# Mutations in a nanobody against a DUF4251 domain-containing protein

The target was a DUF4251 domain-containing protein from Acidobacteriota.

Target sequence: MNKSGLKMLSMVVLTLIGCASAQQVTKHVLTSDELKKAVPAEYFFRGQKAPVQLRNAVGFQLPDGKMMLAALVDASGYSTAIQQKYQGMLITETKLNVGGSSLPPGQYGFGFTADNKFMVMDVANSDVLSAAYQTDQALQHAVPLKLVEDGTGYKLYAGKKWIAIKAE

Starting nanobody, numbered sequentially along the chain: QVQLQESGGGLVQAGGSLRLSCAASGNRYGLLVLGWYRQAPGKEREFVAAIYFNGNTYYADSVKGRFTISRDNAKNTVYLQMNSLKPEDTAVYYCASNFGRYWGQGTQVTVSS

Backbone model:
């Protein structure tokens, strides 16, 4: 009676099981790599398109994956009157509180105006909301656009000027 | 990280209709805006239409009233319904996301007289 000892052999069943662990999205300010994926290359406003300045882009992401994005645009192709209010693009998938006023999900233009207002316009340049912005005179190393966590919300800075933004 | 795949191109008679589809997949960051561009031989690529996540649309003047863009966010698919086609609509049509941050490979549309 011959019973040959068969070797082995177990197999390679574990190598193809990917790490399908649930990835948890947490509330966070977007990194440069995330912004490079999300921020559009150009933005339509008032029937024209303008380049979006990726180096001056910010955003946040909520746990459900919804985002708010803001970036400065090169608005040099617009009239001086439009450029006074249209300094950047704002895209939000979630309802926002902006300086105490409500902003629905959508696509907008924004600007920090000389008369102390943070203005939001629809893409036809009709005003949607305005709120008084603040100036942080003590801020060092101001940059053209920055988003800073502040309690349950954020401060959006353009230079030393800022407005409170919170997802609702 | 975004992949775009067009379909639905082909040969059609002037005055006819054609529906293009673009299946999009990948990182949701690159899918906020989906759209179409086109390039005819010897010409620069030009914008045709775009649609945002919330359904808002924008069209080039040359196609307004003839083309309709739509999207199914659950499938991450964008469509271009092209009606009243003209020989000057002949081009390679490209799906794009985020206004040209990501591109598909293109689908040929040929409109014969």
């Amino acid at each position: 009676m011959n019973k040959s000892g068969l070797k082995m052999l177990s197999m390679v069943v574990l190598t193809l099981i990917g790490c399908a662990s649930a990835q948890q999205v947490t509330k966070h300010v977007l990194t440069s790599d995330e912004l490079k994926k999300a921020v559009p290359a150009e933005y339509f406003f008032r029937g024209q398109k303008a380049p979006v300045q990726l180096r001056n882009a910010v955003g946040f992401q909520l746990p459900d994956g919804k985002m708010m994005l803001a970036a400065l645009v090169d608005a040099s192709g617009y009239s001086t009157a439009i450029q006074q209010k249209y300094q950047g693009m704002l895209i939000t998938e979630t309802k926002l509180n902006v300086g105490g006023s409500s902003l629905p999900p959508g696509q907008y233009g924004f600007g920090f105006t000389a008369d102390n207002k943070f203005m939001v316009m629809d893409v036809a340049n009709s005003d949607v909301l305005s709120a008084a912005y603040q100036t942080d005179q003590a801020l060092q190393h101001a940059v053209p656009l920055k988003l800073v966590e502040d309690g349950t919300g954020y401060k959006l800075y353009a230079g030393k000027k800022w407005i409170a933004i919170k997802a609702e | 990280q975004v992949q775009l795949q067009e379909s639905g191109g082909g040969l059609v008679q002037a005055g006819g209709s054609l529906r293009l589809s673009c299946a999009a997949s990948g990182n949701r960051y690159g899918l906020l805006v989906l759209g179409w561009y086109r390039q005819a031989p010897g010409k620069e690529r030009e914008f045709v239409a775009a649609i945002y996540f919330n359904g808002n649309t924008y069209y080039a003047d040359s196609v307004k009233g003839r083309f309709t863009i739509s999207r199914d966010n659950a499938k991450n698919t964008v469509y271009l319904q092209m009606n009243s086609l003209k020989p000057e609509d002949t081009a390679v049509y490209y799906c794009a996301s985020n206004f040209g941050r990501y591109w598909g490979q293109g689908t040929q549309v040929t409109v014969s007289s």

All structures, and every gain, loss or lack of change described here, were computed rather than measured.

1. Mutating nanobody asparagine 54 to methionine, in CDR2, sharply decreased predicted affinity relative to the starting design, the initial reference. Asn54 had formed a hydrogen bond with target Gln107, whereas the variant could not be placed reliably on the target. A long, nonpolar side chain may have been ill suited to a site occupied by a short, polar one.

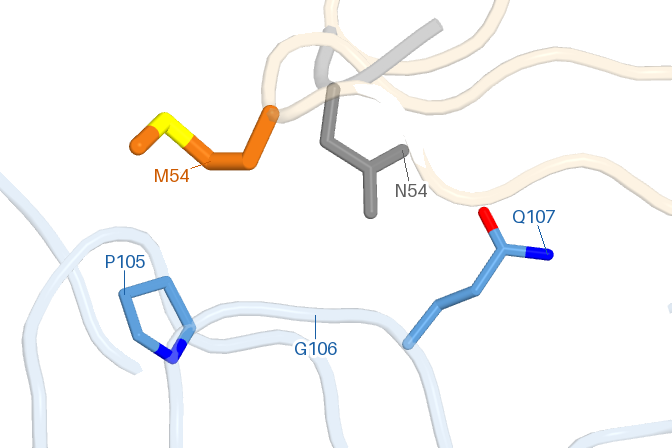
Asparagine 54 to methionine near target Pro105, Gly106 and Gln107, with the old side chain in gray, the new one in orange and target residues in blue. Each close-up shows one of several predicted models, with close polar atoms joined by dashes; the text goes by what most predictions agree on, which may be fewer bonds.

2. For asparagine 98 to tyrosine, in CDR3, the predicted effect was strongly negative. Asn98 had hydrogen-bonded to the backbone of target Lys37, Ala38 and Ala41 and rested against Pro40. No dependable binding mode emerged with tyrosine, whose ring was probably too bulky for so close an approach to the target's main chain.

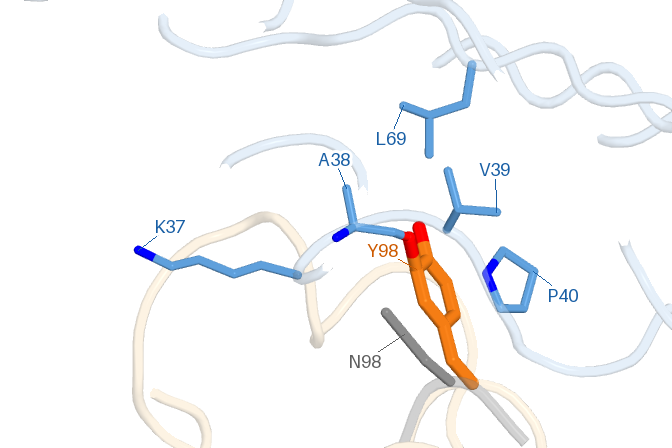
Asparagine 98 to tyrosine, with target Lys37, Ala38, Val39, Pro40 and Leu69.

3. The variant carrying tyrosine 58 to glutamine, in CDR2, was expected to be a stronger binder and became the reference. Tyr58 had lain against target Phe44, while Gln58 only grazed Phe44 and Val123. Nanobody Leu32 also lost contact with target Leu69, and Asn98 lost its hydrogen bond to the target's Lys37 backbone. These losses did not explain the gain.

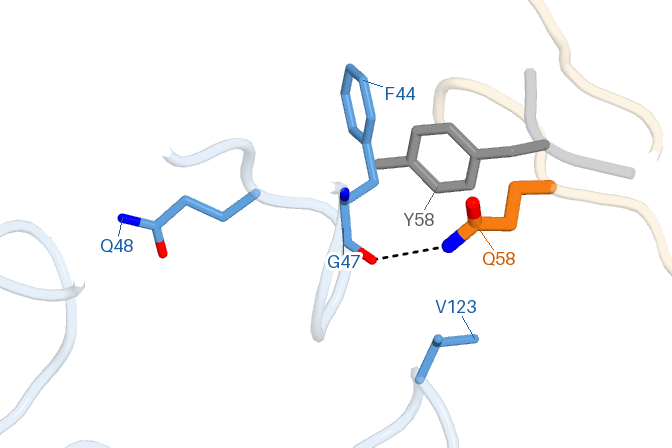
Tyrosine 58 to glutamine, with target Phe44, Gly47, Gln48 and Val123.

4. Predicted affinity was much lower after mutation of phenylalanine 53 to asparagine, in CDR2. The phenyl ring had covered target Ile91, Thr92, Glu93, Pro105 and Gly106, but Asn53 made only marginal contact with Glu93. The small amide apparently could not replace the broad nonpolar face of the ring.

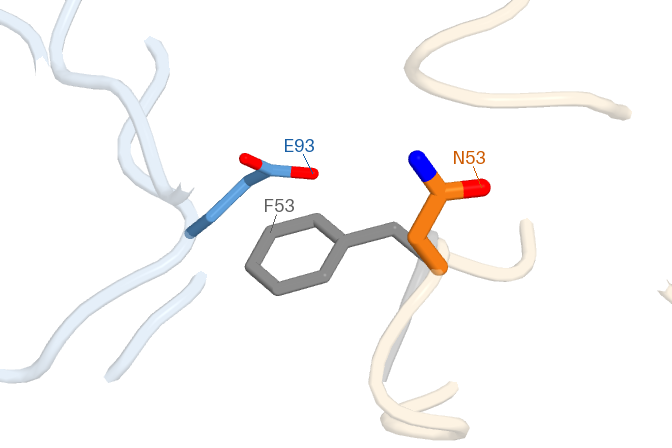
Phenylalanine 53 to asparagine beside target Glu93, with the old binder superimposed on the new pose.

5. Changing phenylalanine 53 to methionine also greatly decreased predicted affinity. The ring's contacts around target Ile91 and Pro105 gave way to an uncertain placement of the whole nanobody. Because methionine is nonpolar but flexible, the result suggested that this position needed a flat, rigid shape as well as hydrophobicity.

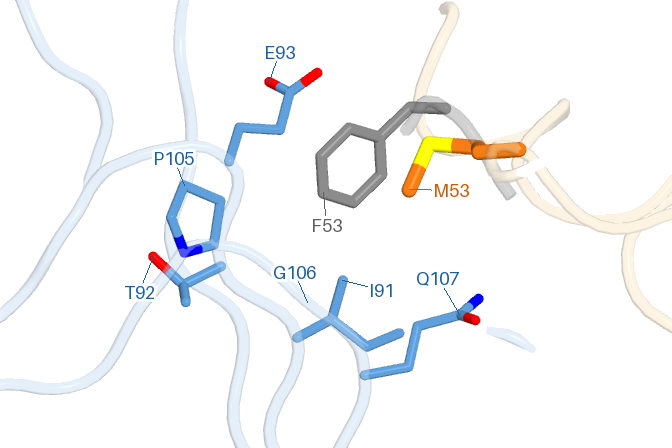
Phenylalanine 53 to methionine, with target Ile91, Thr92, Glu93, Pro105, Gly106 and Gln107.

6. Phenylalanine 99 to methionine, in CDR3, increased predicted affinity, and the mutation was carried forward alongside Gln58. Met99 met the same target residues as the ring had, namely Pro40, Glu42 and Phe44, and nanobody Asn56 gained a hydrogen bond to target Gln107. A pliable nonpolar chain may have fitted this surface more comfortably and allowed CDR2 to settle.

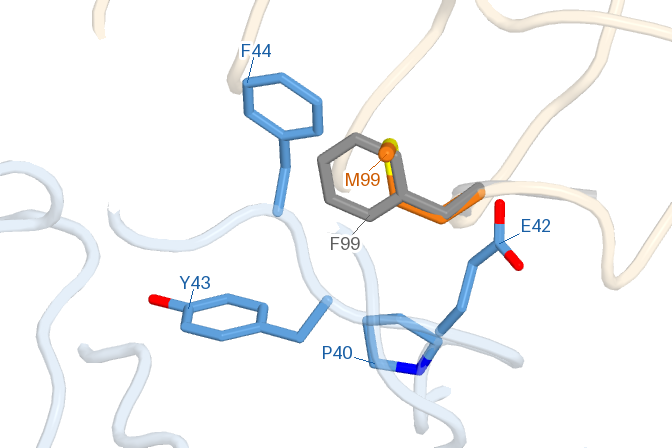
Phenylalanine 99 to methionine, with target Pro40, Glu42, Tyr43 and Phe44.

7. With phenylalanine 53 to tryptophan, predicted affinity was essentially unchanged, and the reference was retained. Trp53 kept the contacts with target Ile91, Thr92, Glu93 and Gly106, though not Pro105. Nanobody Phe47 reached target Lys49 and Asn54 hydrogen-bonded to target Gln107, while Gln58 lost a hydrogen bond to the target's Phe44 backbone. Set against asparagine and methionine, the tolerance of tryptophan pointed to a preference for an aromatic ring.

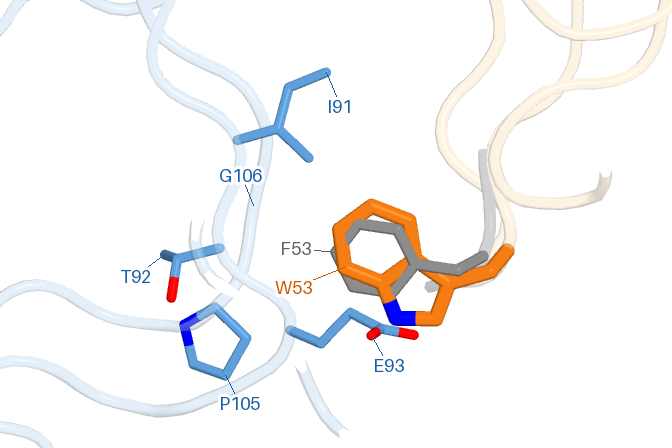
Phenylalanine 53 to tryptophan, with target Ile91, Thr92, Glu93, Pro105 and Gly106.

8. Replacing arginine 101 with tryptophan, in CDR3, gave a variant expected to be a much weaker binder. Arg101 had hydrogen-bonded to the backbone of target Val39 and Pro40 and leaned on Ala41. Trp101 preserved the Val39 bond and the Ala41 contact but merely rested against Pro40. Arginine's reach and hydrogen-bond donors may have suited this loop better, although the modest change in contacts did not fully account for so large a drop.

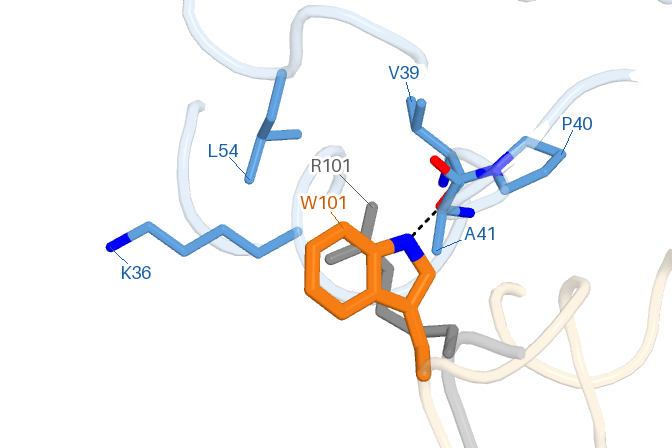
Arginine 101 to tryptophan, with target Lys36, Val39, Pro40, Ala41 and Leu54.

9. The predicted effect of asparagine 27 to tryptophan, in CDR1, was negative. Asn27 had scarcely reached target Lys37, and the indole made fuller contact with it. However, nanobody Gln58 lost its hydrogen bond to the target's Phe44 backbone. Added bulk at this edge of the interface may have disturbed the fit elsewhere.

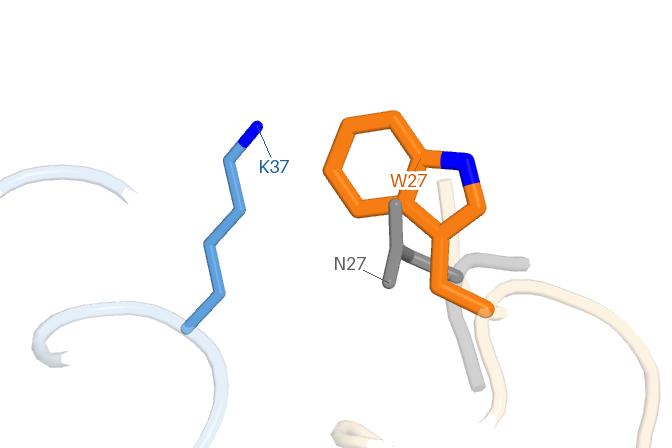
Asparagine 27 to tryptophan beside target Lys37.

10. Predicted affinity decreased on mutation of methionine 99 to arginine. Arg99 still lay against target Pro40, Glu42 and Phe44, but formed no salt bridge with the glutamate, and the bond from nanobody Gln58 to the target's Phe44 backbone was lost. A charge beside the nonpolar proline and phenylalanine probably carried an uncompensated cost of shedding water.

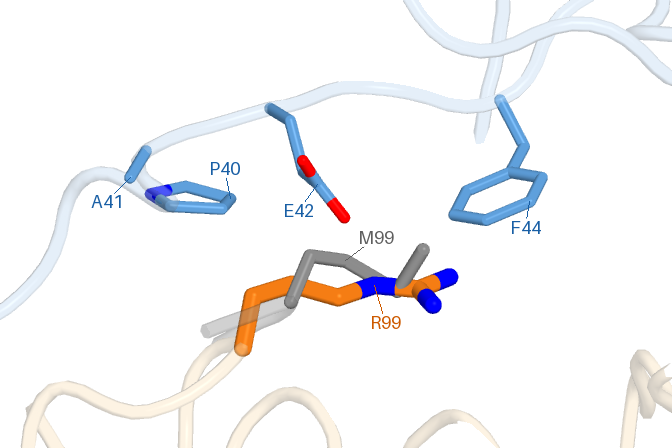
Methionine 99 to arginine, with target Pro40, Ala41, Glu42 and Phe44.

11. Methionine 99 to lysine likewise lowered predicted affinity. Contacts with target Pro40, Glu42 and Phe44 persisted, again without a salt bridge. Nanobody Asn54 gained a hydrogen bond to target Gln107, but Asn56 no longer rested against that residue, and Gln58 lost its bond to the target's Phe44 backbone. Lysine resembles methionine in length and flexibility, so its charge was the likely liability.

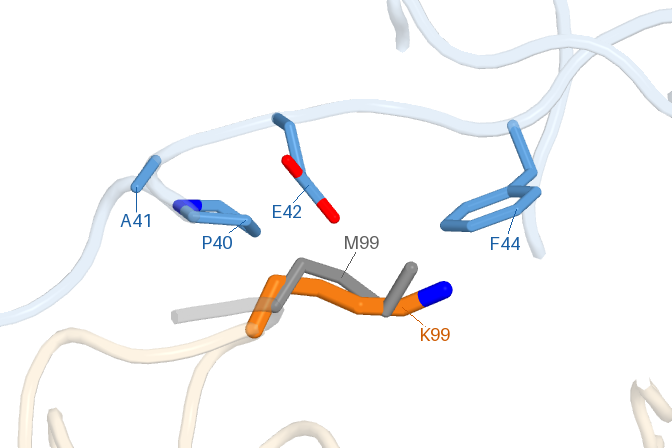
Methionine 99 to lysine, with target Pro40, Ala41, Glu42 and Phe44.

12. For tyrosine 29 to histidine, in CDR1, predicted affinity was far lower. Tyr29 had nestled among target Glu34, Lys37, Ala38, Gln61 and Met67, hydrogen-bonding to Glu34 and Gln61. The pose shifted, and His29 only brushed Gln61 and the stretch from Asp64 to Met67. Nanobody Leu32 lost contact with target Met67, while nanobody Tyr37 and Asn56 lost hydrogen bonds to target Glu42 and Gln107, respectively. The smaller, more polar ring seemed unable to anchor CDR1.

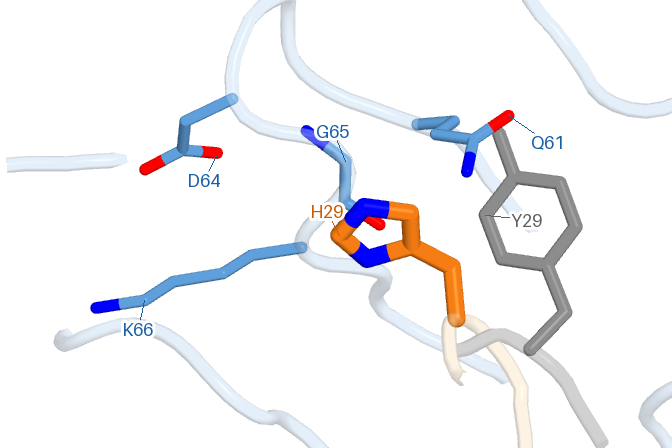
Tyrosine 29 to histidine near target Gln61, Asp64, Gly65 and Lys66, with the old binder superimposed on the new pose.

13. Leucine 32 to glutamate, in CDR1, had a strongly negative predicted effect. Leu32 had sat against target Met67, Leu69 and Glu93, and the variant yielded no trustworthy arrangement of the complex. A carboxylate here would probably have been both buried against nonpolar side chains and repelled by Glu93.

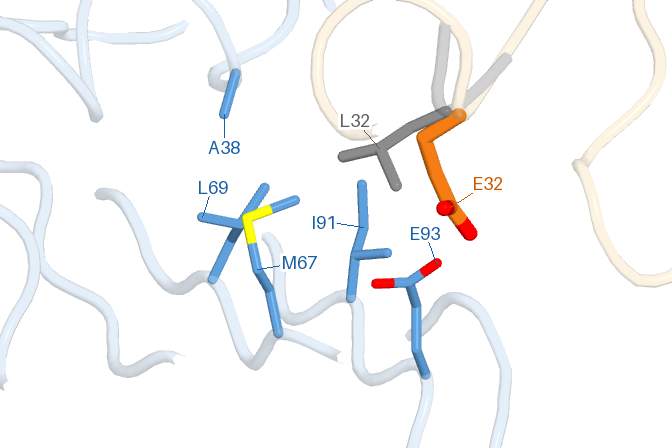
Leucine 32 to glutamate near target Ala38, Met67, Leu69, Ile91 and Glu93, with the variant superimposed on the earlier design's pose.

14. The predicted effect of tyrosine 29 to phenylalanine was neutral, and tyrosine was kept. Phe29 gave up the hydrogen bonds to target Glu34 and Gln61, yet remained in contact with those residues and with Lys37, Ala38 and Met67, and also reached Leu30. Together with the histidine variant, this implied that the nonpolar six-membered ring mattered more than the hydroxyl group.

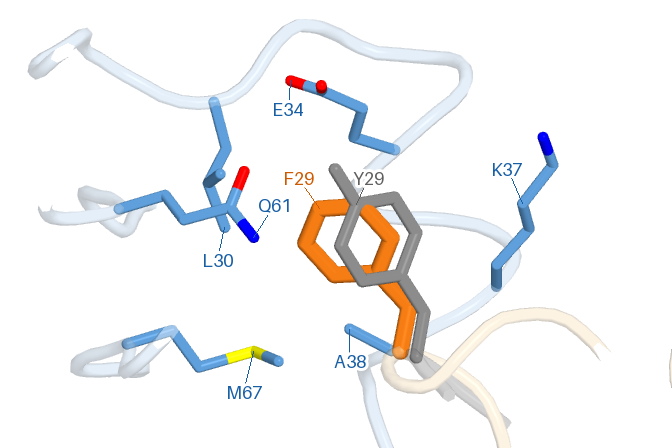
Tyrosine 29 to phenylalanine, with target Leu30, Glu34, Lys37, Ala38, Gln61 and Met67.

15. Mutation of asparagine 54 to aspartate increased predicted affinity, making this variant the reference. Asn54 had by then only skimmed target Pro105, Gly106 and Gln107, and Asp54 was similarly peripheral, near Glu93 and Pro105. The pose shifted, however, bringing nanobody Arg28 onto target Met67 and nanobody Leu32 and Val33 onto target Ile91. Nanobody Tyr29 lost its close packing with target Ala38 and Gln61, and nanobody Tyr37 lost its hydrogen bond to target Glu42. The gain plausibly came from the new seating, though the contacts did not reveal why aspartate favored it.

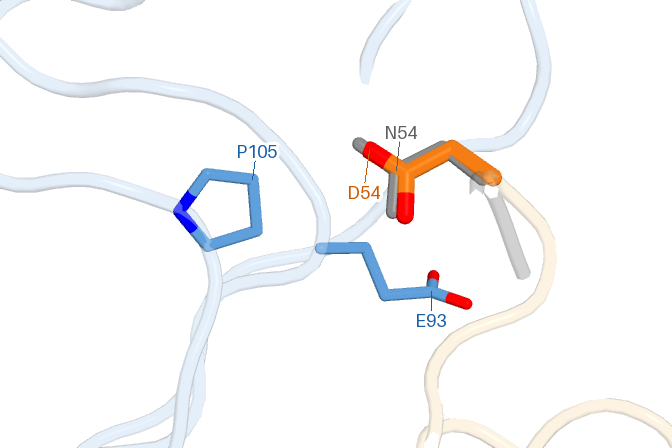
Asparagine 54 to aspartate near target Glu93 and Pro105, with the old binder superimposed on the new pose.

16. The variant with arginine 28 to glycine, in CDR1, was expected to be a far weaker binder. Arg28 had formed a salt bridge with target Glu93, hydrogen-bonded to the Gly65 backbone and lain along Met67. With glycine, the nanobody's position on the target became uncertain. Removing the side chain eliminated the means of making these contacts and may also have loosened the loop.

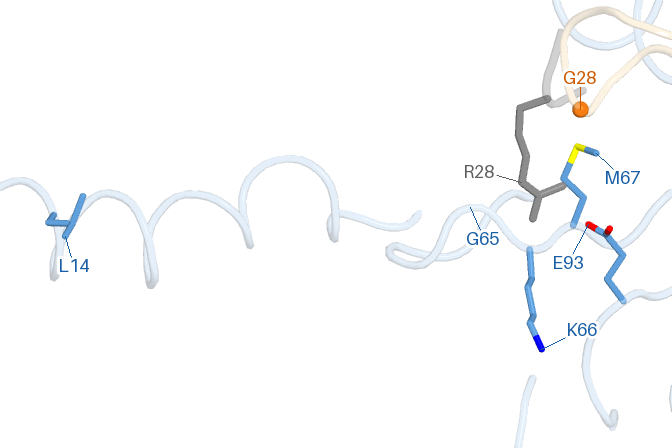
Arginine 28 to glycine, with target Leu14, Gly65, Lys66, Met67 and Glu93.

17. Predicted affinity was higher with tyrosine 52 to phenylalanine, in CDR2, and the mutation joined Asp54, Gln58 and Met99 in the reference. Tyr52 had contacted target Pro105 and Gly106 and hydrogen-bonded to the backbone of Gly106 and Gln107. Phe52 forfeited those bonds but stayed against Pro105 and Gly106 and extended its contacts to Ile91 and Glu93. Without the hydroxyl, the ring was presumably free to settle against the nonpolar Ile91.

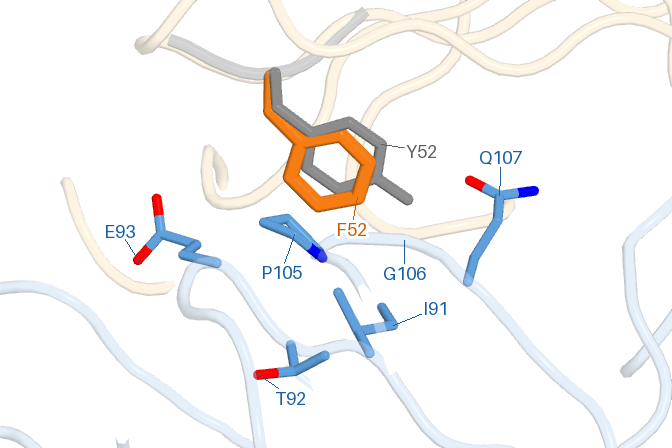
Tyrosine 52 to phenylalanine, with target Ile91, Thr92, Glu93, Pro105, Gly106 and Gln107.

18. Changing glutamine 58 to tyrosine, the starting residue, greatly decreased predicted affinity. Gln58 had touched target Gly106 and Val123 and hydrogen-bonded to the Gln107 backbone. Tyr58 contacted Phe44 and Val123 and also bonded to Gln107, but the pose shifted. Nanobody Tyr29, Tyr37 and Phe52 gained interactions with target Ala38, Glu42 and Phe44, respectively, while nanobody Arg28 left target Met67 and nanobody Leu32 and Val33 left target Ile91. The bulkier ring thus appeared to undo much of the seating acquired with Asp54.

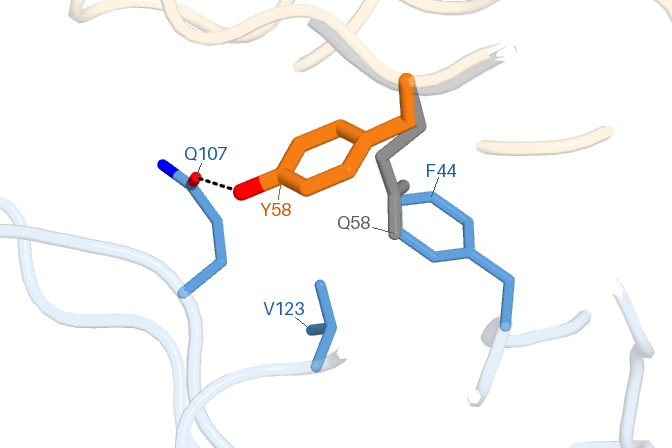
Glutamine 58 to tyrosine near target Phe44, Gln107 and Val123, with the old binder superimposed on the new pose.

The best design overall was variant 17, which combined tyrosine 52 to phenylalanine, asparagine 54 to aspartate, tyrosine 58 to glutamine and phenylalanine 99 to methionine. Its predicted affinity was far higher than that of the starting design, and its interface was modelled with confidence.

Final nanobody sequence: QVQLQESGGGLVQAGGSLRLSCAASGNRYGLLVLGWYRQAPGKEREFVAAIFFDGNTQYADSVKGRFTISRDNAKNTVYLQMNSLKPEDTAVYYCASNMGRYWGQGTQVTVSS

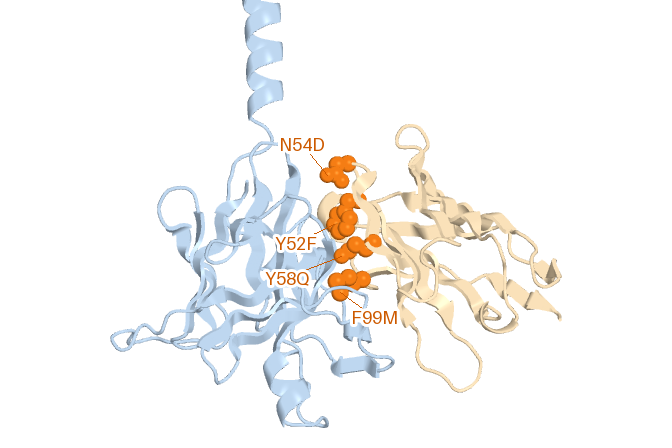
The whole final complex, with the target in pale blue, the nanobody in pale orange and the side chains that differ from the start as orange spheres.

Overall, the predictions favored nonpolar coverage of the target surface around Ile91, Met67 and Leu69. In the final model, nanobody Leu32, Val33, Phe52, Asn98 and Met99 converged on Ile91, with Met99 now also meeting target Tyr43, Met89 and Gln107. Phenylalanine was preferred over tyrosine at nanobody position 52, and a flexible, uncharged chain at position 99. Position 29 called for tyrosine or phenylalanine against target Glu34, Lys37 and Met67. Position 53 favored phenylalanine or tryptophan when tested, although it was not among the final model's main contacts.

Around this core, the predictions favored specific polar residues. Nanobody Arg28 paired with target Glu93, while Asn98 and Arg101 hydrogen-bonded to the backbone of the target's Lys36 to Ala38 helix. Glutamine was preferred at nanobody position 58, beside the target's Gln107 backbone, and short, polar aspartate at position 54. In the framework, nanobody Tyr37, Arg45 and Trp103 lay against target Phe44 and Glu44 paired with target Lys49, but these positions were not varied.

The predictions disfavored negative charge at nanobody position 32, positive charge at 99, histidine at 29, non-aromatic residues at 53, methionine at 54 and loss of the side chain at 28. Large aromatic residues at 27, 58, 98 and 101 also lowered predicted affinity, even where they added local contact.